# A minibinder against an acyl-ACP thioesterase

An arginine stands out from a strand of the target, an acyl-ACP thioesterase from Sphingobacterium, with hydrophobic side chains and more arginines nearby. A 76-residue helical minibinder lies across this site. All structures here are computer models, and all outcomes are predictions drawn from them rather than measurements.

Target sequence: MQTEIYSKTVTLNFTQCYSNGRLKYSELNNLLQLTASEHAEALGFGYREMAANKQSWVLSRMRMEIDRLPKFLDEVTVKTWVQDFLGNRSIRNFEVYRDDKKVIGVCSFWAVFSTALRRSENLAIKIDPAIVLPERSATRESFKRIEQETEYTETSQYVPKLSDLDIVNHVNNVKYTDWCFDLLPADLVLKKPFHTIDINYLKELKLAELVDIHSRVDDNAARFAIARGGKTIFLMQANF

Starting binder: GRANFTKKQKFRLEYLLDNRDDDKNQLDDKEEKLKKLEASGGGGAEAQMAATRAQQKVYRAELADVKFQIEELERQ

Here is the predicted structure of the unmutated complex.
Amino acid sequence: MQTEIYSKTVTLNFTQCYSNGRLKYSELNNLLQLTASEHAEALGFGYREMAANKQSWVLSRMRMEIDRLPKFLDEVTVKTWVQDFLGNRSIRNFEVYRDDKKVIGVCSFWAVFSTALRRSENLAIKIDPAIVLPERSATRESFKRIEQETEYTETSQYVPKLSDLDIVNHVNNVKYTDWCFDLLPADLVLKKPFHTIDINYLKELKLAELVDIHSRVDDNAARFAIARGGKTIFLMQANF
Amino acid sequence: GRANFTKKQKFRLEYLLDNRDDDKNQLDDKEEKLKKLEASGGGGAEAQMAATRAQQKVYRAELADVKFQIEELERQ
């Protein structure tokens, strides 16, 4: 059994899916991050080992390339591996399979964060170079640095609630995608599935910190920014 | 230029760009802290401002080094 590539098979349940039966984009992200956490733990740089060194992994960018969203009751296999690592940054890839066919590819960019110094720092744990697979890419294009749109057409306000928080008492980063897509007409999300989604996570958000959620929808793309007090904390671009 | 970068060079560029942004954010945070300390004017504020300015000096040096490395990579 390879340790470089971690596989997990799950059956999609009704709580994870939109009303049309397709997996929610936020739940896809959640599944991927949970799978990454399991792999990191198995390799010795999971949450507990990192915390012992006063470090944590912070997701900074993600790109999803979606051929087809799986649906309620589908059995899907998620594969993940570390593609590259340098100092205080890592690239992790994911593939999602249904019926032995790849339907989604994802690449993600992660930072090592010092919880003591509250800044990025080099990973304290030594990574076995044999677990890094630099030749295997899950996506046709790499993750992107999103340029913030200067002319958004819609703005809504949101105040984070208790159910938005995660175990470290910050907003769960998969929630931002839901807040953004909730600004769109439901038919757009349900009937015109996004084939690419790029996400940039810039700053964390806490309970009760009011944000502005900005959107702009063009013929083939939806662009979003979330800002707290005029400072951008999240950017997303979805293409359809 | 960037158009001809190998996969490894692209990763190194993204690594450097994110570290540049980290240093810029630290500098912004320290500048904001200095403004708050100036407005308060309380006892001990002068010592905290001096320490904060010393931290800014370190981050400016790191930022300059990261910018130099980006320029070096792009010359390749």

That arginine is target R89. Each round swaps residues in the running best, initially the starting binder, and compares the variant with it.

## The first helix and the target's strands

Q: Round 1 makes K7Y, F11Q, Y15E and D21N. Binder K7 hydrogen-bonds to target S137, F11 rests on target D84, F85, L86, I91 and F109, Y15 on target L86 and R89, and D21 pairs with target R145. Does the binder hold on any differently?

A: Yes, it is predicted to lose hold, and its placement is uncertain. Polar replacements for two rings probably suit the hydrophobic patch poorly, though no swap is isolated.

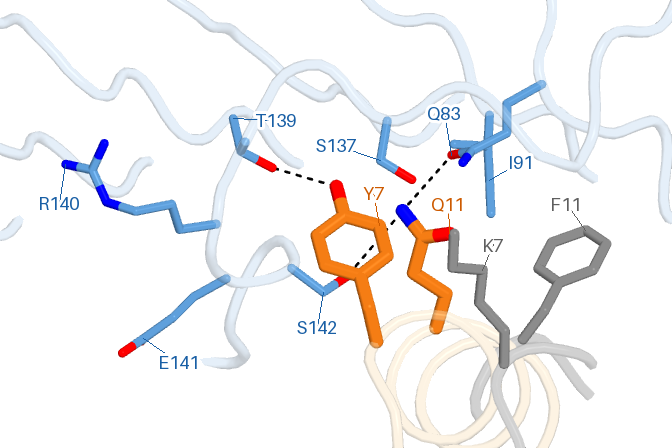
F11Q and K7Y near target I91, S137 and E141, with old side chains gray, new ones orange and target residues blue. In every panel, a dashed line is a polar contact in that particular model; the discussion ignores those that don't recur across predictions.

Q: Round 2 makes F11V, Q26D and Y59D. Binder F11 covers that patch, Q26 hydrogen-bonds to the backbone of target R118, and Y59, on the second helix, leans on target R119. Would the binder lose grip?

A: Yes, its predicted grip loosens. No reliable pose emerges, but all three side chains shrink and may fall short of their partners.

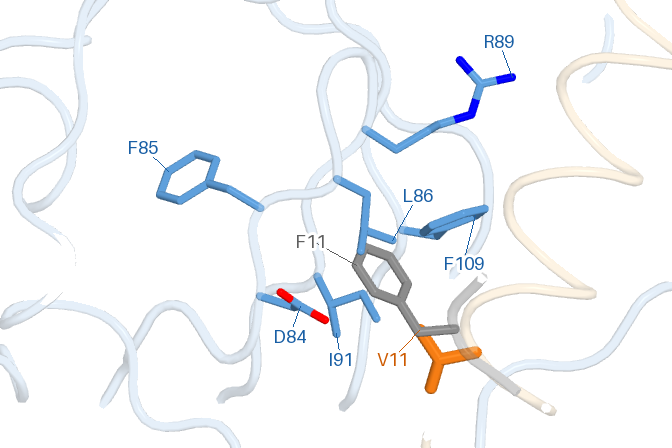
F11V beside target L86, I91 and F109.

Q: Round 3 makes F11M, Y15F and D23E. Binder F11 and Y15 share target L86, while D23 has no steady partner. What is the expected effect?

A: Binding is expected to diminish, and the model cannot place the variant confidently. These are conservative swaps, so ring shape or the tyrosine hydroxyl may matter beyond hydrophobicity.

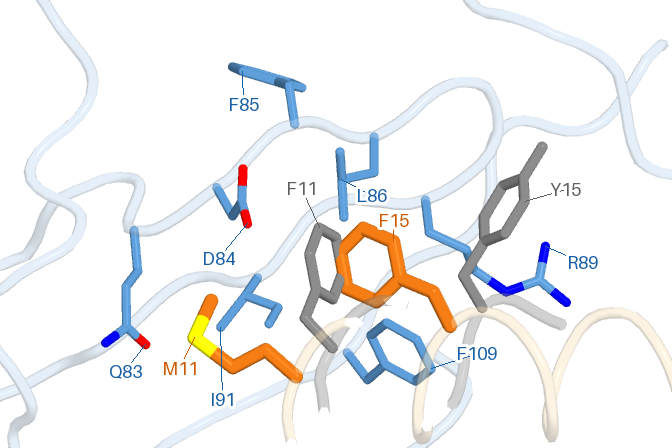
F11M and Y15F near target L86, R89 and F109.

Q: Round 4 makes K8Y, R12I and D18E. Binder K8 has no lasting contact, R12 grazes target L86, and D18 forms salt bridges with target R61, R89 and R145. Would this hurt the grip?

A: Yes, it is predicted to weaken binding, with the pose unresolved. Glutamate keeps the charge, but its extra carbon might misplace it among the arginines. The other swaps could also be responsible.

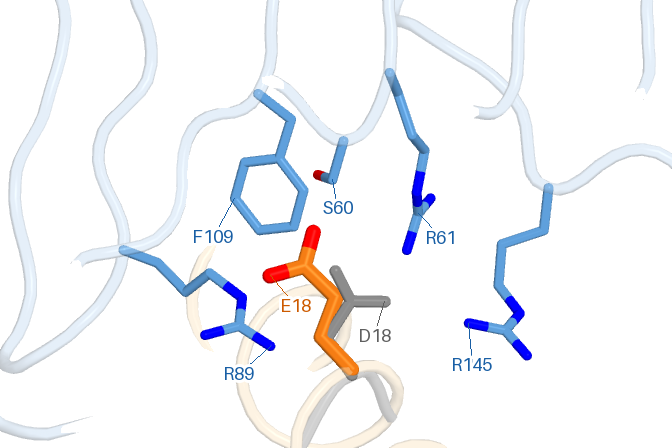
D18E, laid onto the earlier pose, among target R61, R89 and R145.

## Charged and polar positions along the first helix

Q: Round 5 makes D22A alone. Binder D22 pairs with target R89 and hydrogen-bonds to target S120. With alanine, would the binder hold more firmly?

A: No, less firmly, the prediction says. The pose is uncertain, but alanine can make neither bond, which likely costs this version of the binder.

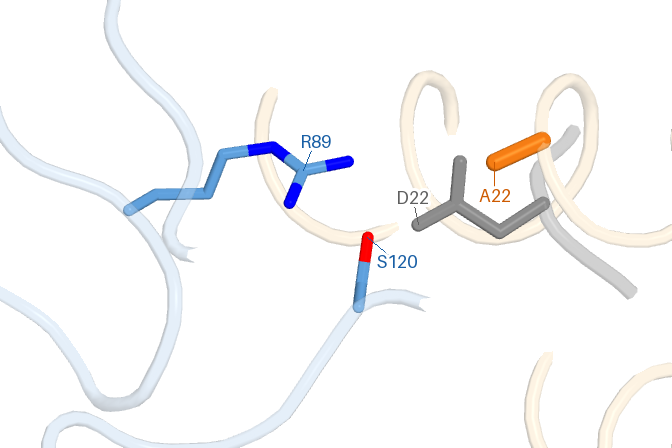
D22A beside target R89 and S120.

Q: Round 6 makes E14K. Binder E14 forms a salt bridge with target R61 and lies against target F109 and F143. Does the hold change?

A: Yes, the modelled binder loses hold and finds no dependable pose. Reversing the charge probably turns attraction to target R61 into repulsion.

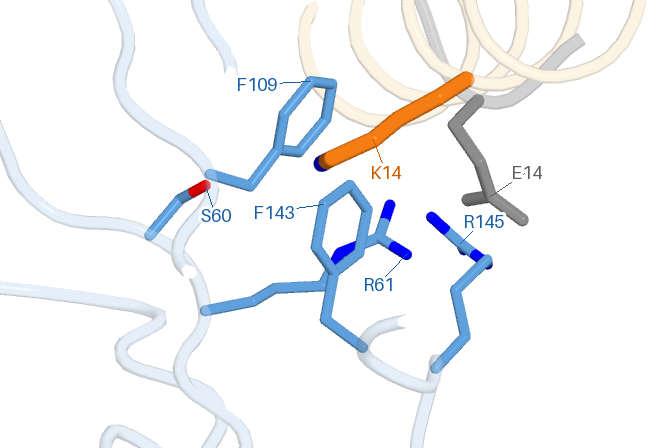
E14K, laid onto the earlier pose, near target R61, F109 and F143.

Q: Round 7 makes K33E, at a binder position with no steady target contact. Would the binder lose grip?

A: No, its predicted grip stays about the same, though the pose is doubtful. This position seems too remote to matter much, and the swap is not kept.

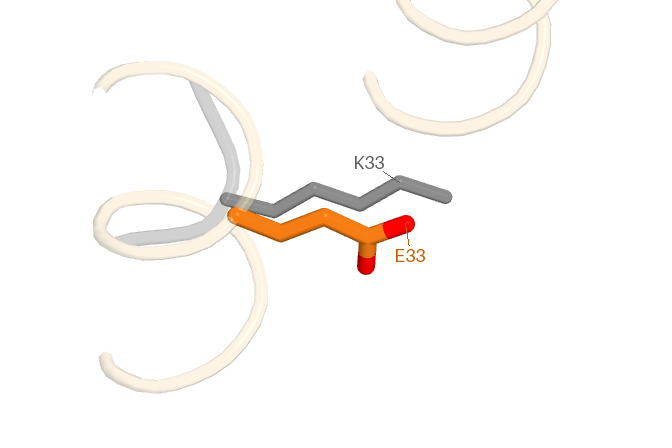
K33E, with no target residue close enough to draw.

Q: Round 8 makes Q26F. Binder Q26 hydrogen-bonds to the backbone of target R118. What effect should we expect?

A: It is expected to diminish binding. The variant cannot be placed with confidence. Phenylalanine gives up the hydrogen bond, apparently without compensation in this setting.

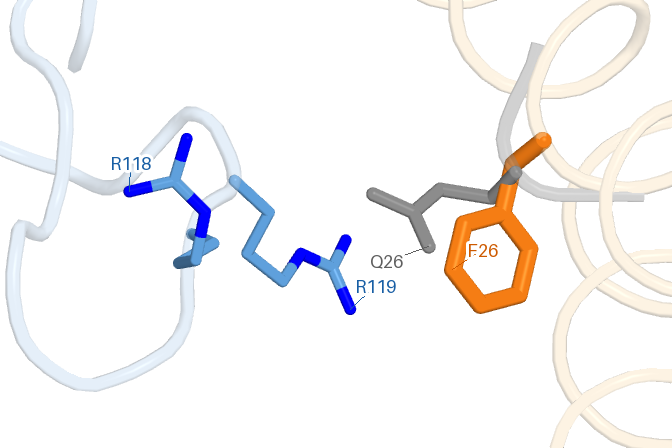
Q26F, laid onto the earlier pose, near target R118 and R119.

## The hydrophobic patch and the far edge of the site

Q: Round 9 makes K8Y, F11V, Y15H and D21W. Binder K8 has no regular partner, F11 and Y15 cover the patch around target L86, and D21 pairs with target R145. Would the grip suffer?

A: Yes, weaker binding is predicted, with no trustworthy pose. Less hydrophobic cover and a missing charge pair are both plausible causes.

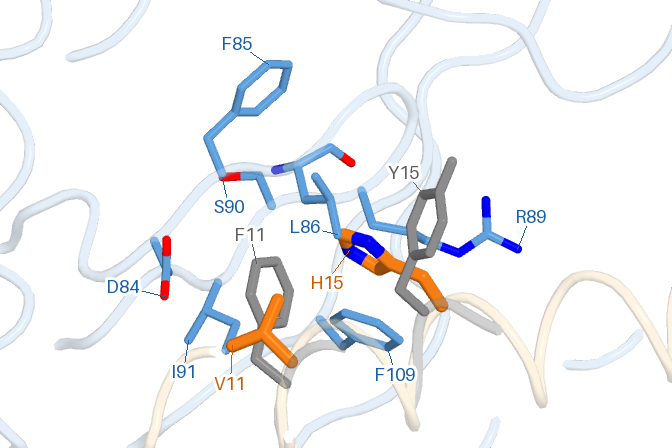
F11V and Y15H, laid onto the earlier pose, near target L86, R89 and I91.

Q: Round 10 makes D23M, K24L, K30L and Y59V. Of these binder residues, only Y59 steadily touches the target, at R119. Would this variant hold more firmly?

A: Yes, more firmly in the prediction, and it becomes the running best. None of the new side chains makes steady contact. Elsewhere, binder N25 gains a hydrogen bond to the backbone of target L202, and binder D28 a salt bridge with target K231. Binder Q26 trades its bond to target R118 for packing on target R119, while binder D18 stops packing on target R89. The benefit looks indirect, perhaps from how the helices settle.

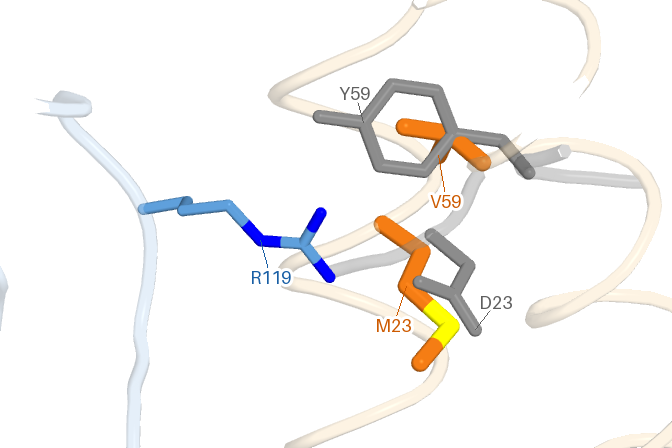
Y59V and D23M, shown with target R119.

Q: Round 11 makes Y15D, N19D, D21Q and D22Q. Binder Y15 rests on target L86, N88 and R89, N19 hydrogen-bonds to target N88 and R89, and D21 and D22 pair with target R145 and R89 respectively. Is the hold any different?

A: Yes, the binder is computed to lose hold, and its position is unclear. The relocated negative charges apparently cannot make up for the lost ring and original pairings.

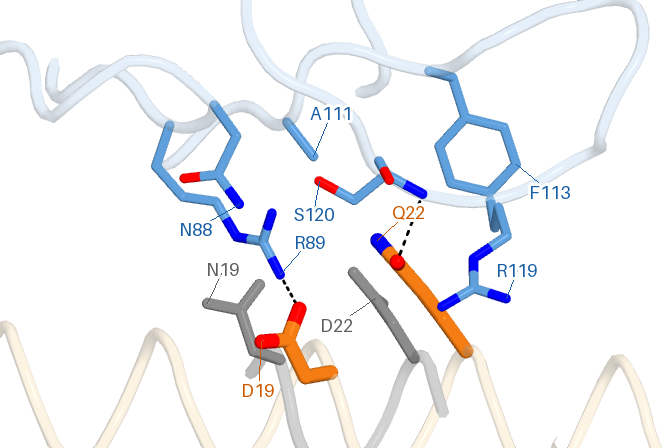
D22Q and N19D near target N88, R89 and S120.

Q: Round 12 makes F11Y, D18Q and N19V. Binder F11 fills the patch, D18 engages target S60, R61, R89 and R145, and N19 bonds to target N88 and R89. Would the grip slip?

A: Yes, the predicted grip loosens greatly, and no convincing pose remains. Neutralizing position 18, burying a hydroxyl and removing an amide could each contribute.

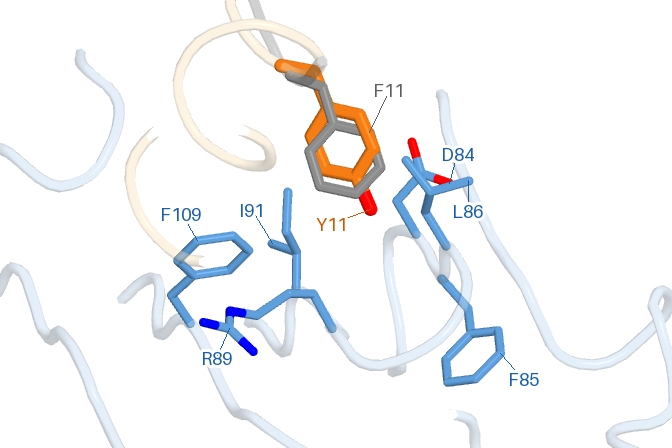
F11Y, laid onto the earlier pose, near target L86, I91 and F109.

Q: Round 13 makes Q26F on the current running best, where binder Q26 packs against target R119. What is the expected effect here?

A: It is expected to enhance binding and is carried forward. Binder F26 also lies against target R119, and binder D18 resumes packing on target R89. A flat ring suits an arginine's side chain. Unlike in round 8, there is no backbone hydrogen bond left to sacrifice, which may explain the reversal.

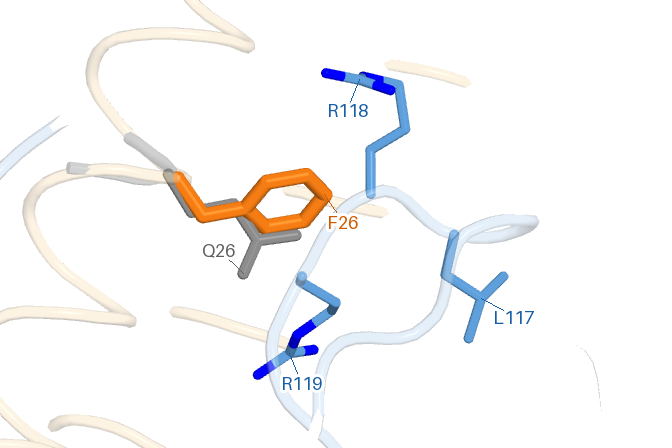
Q26F beside target L117, R118 and R119.

## The arginine cluster and its surroundings

Q: Round 14 makes F11Y, E14L and D22V. Binder F11 sits on target D84, L86, I91 and F109, while E14 pairs with target R61 and D22 with target R89. Would this hurt the grip?

A: Yes, predicted binding is far weaker, and the placement is unreliable. Hydrophobic side chains cannot balance the arginines' charge, though F11Y may share the blame.

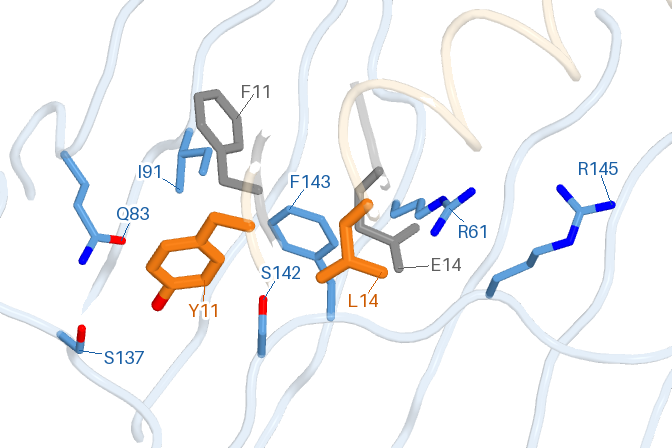
F11Y and E14L near target R61, I91 and F143.

Q: Round 15 makes F11R, D18E, N19D and F26Q. Binder F11 covers the patch, D18 pairs with target R61, R89 and R145, N19 bonds to target N88, and F26 rests on target R119. Would the hold be firmer?

A: No, it is predicted to be far less firm. Binder R11 gains a salt bridge with target D84 but leaves target L86 and F109. Binder E18 loses its salt bridge with target R89, which binder D19 picks up, and binder Q26 stays against target R119. The new charge pairs seem a poor substitute for the rings and the original aspartate.

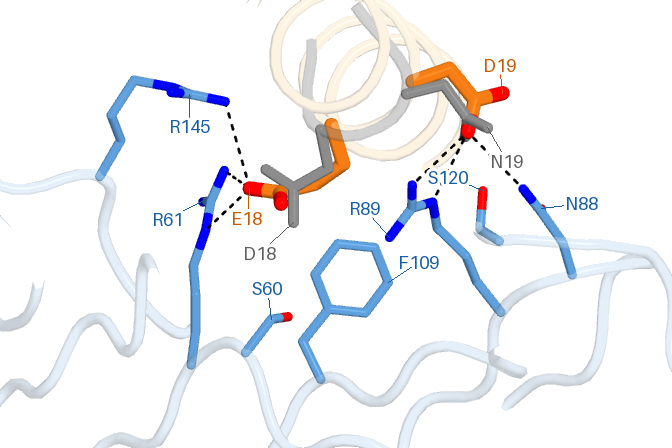
D18E and N19D near target R61, N88, R89 and R145.

Q: Round 16 makes R12Y, R20K and K33E. Binder R12 brushes target L86, R20 sits near the like-charged target R145, and K33 has no steady partner. Does the binder hold on differently?

A: Yes, it is predicted to hold on better, and all three swaps stay. Binder Y12 and E33 make no steady contact, K20 remains near target R145, and binder D18 loses its salt bridge to that arginine. The contacts do not explain the gain, although a more negative binder may suit this positive site.

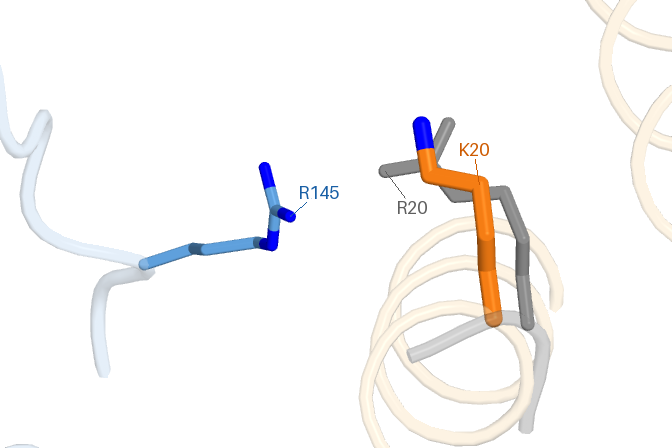
R20K beside target R145.

Q: Round 17 makes D22A, L30Y and Q48K. Binder D22 bonds to target R89 and S120, while L30 and Q48 have no lasting contacts. Would the binder lose grip?

A: No, its predicted grip tightens, giving a new running best. Binder Y30 packs on target R118 and hydrogen-bonds to its backbone. Binder A22 only skims its old partners, and K48 has no steady one. Binder Y15 gains contact with target F109, N19 with target R89, and D18 with target R61, as E14 loses packing there. Since D22A alone fared worse in round 5, these gains may offset its cost.

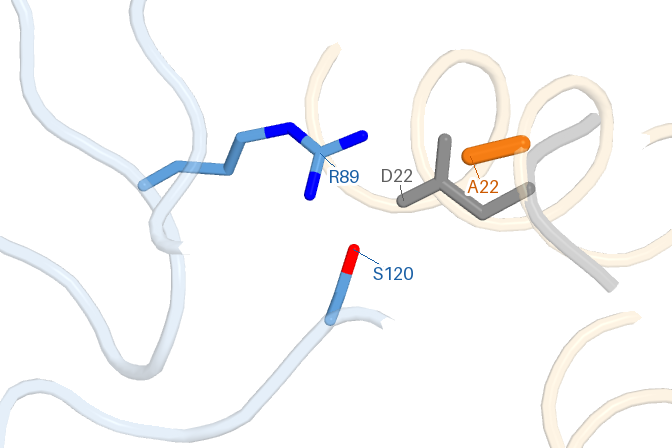
D22A beside target R89 and S120.

Q: Round 18 makes D18P. Binder D18 bonds to target S60, R61 and R89, also engages target R89 through a backbone hydrogen bond, and touches target F109. What should we expect?

A: Binding is expected to diminish sharply. Binder P18 keeps only the contact with target F109, and the pose shifts. Binder R2 reaches target Q83, E141 and S142, but binder F11 leaves target I91, E14 leaves target R61, and Y15 leaves target F109. Proline removes the charge and probably distorts the helix too.

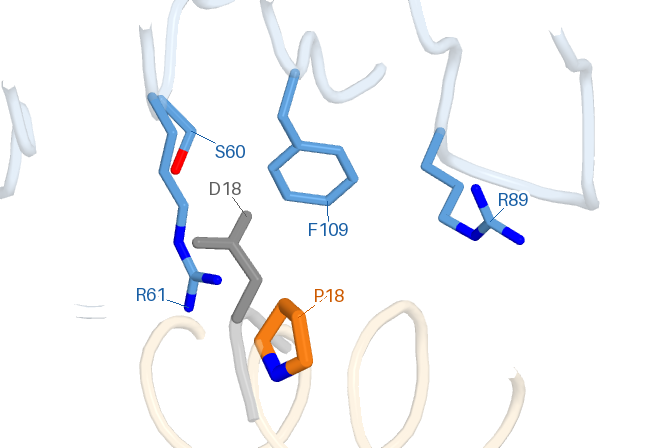
D18P among target S60, R61, R89 and F109.

## The whole interface

The round 17 design is the best overall, with a confidently modelled interface and far better predicted binding than the start. It carries R12Y, R20K, D22A, D23M, K24L, Q26F, K30Y, K33E, Q48K and Y59V.

Final binder: GRANFTKKQKFYLEYLLDNKDAMLNFLDDYEEELKKLEASGGGGAEAKMAATRAQQKVVRAELADVKFQIEELERQ

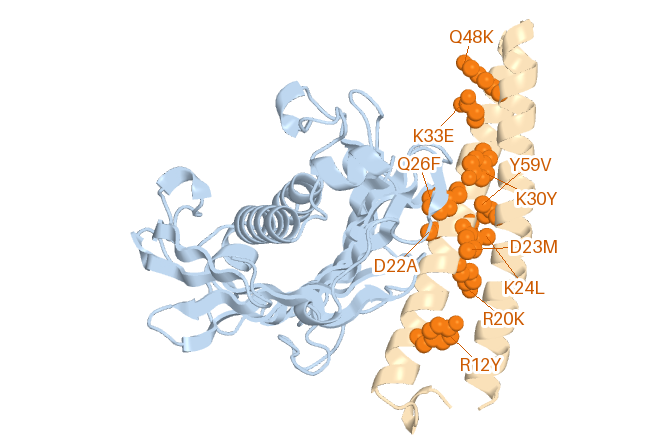
The final complex, with the target pale blue, the binder pale orange and side chains that differ from the start as orange spheres.

The predictions favor an acidic center on the first helix: binder D18 between target R61 and R89, and binder E14 paired with target R61. Alongside, binder N19 hydrogen-bonds to target N88 and R89, and binder D21 pairs with target R145. They also favor binder F11 and Y15 over the hydrophobic patch around target L86 and F109. Every variant changing either ring fares worse, though neither is changed alone.

At the edge, the predictions favor aromatic side chains against arginines, with binder F26 on target R119 and binder Y30 on target R118. In the final model, binder D28, D29, E32 and E62 add salt bridges with target K231, K203, R228 and R119, respectively.

They argue against a positive charge at binder position 14, proline at 18, and probably smaller or polar side chains at 11. Positions 22 and 26 appear to depend on their surroundings, so swaps there need judging afresh as the binder changes.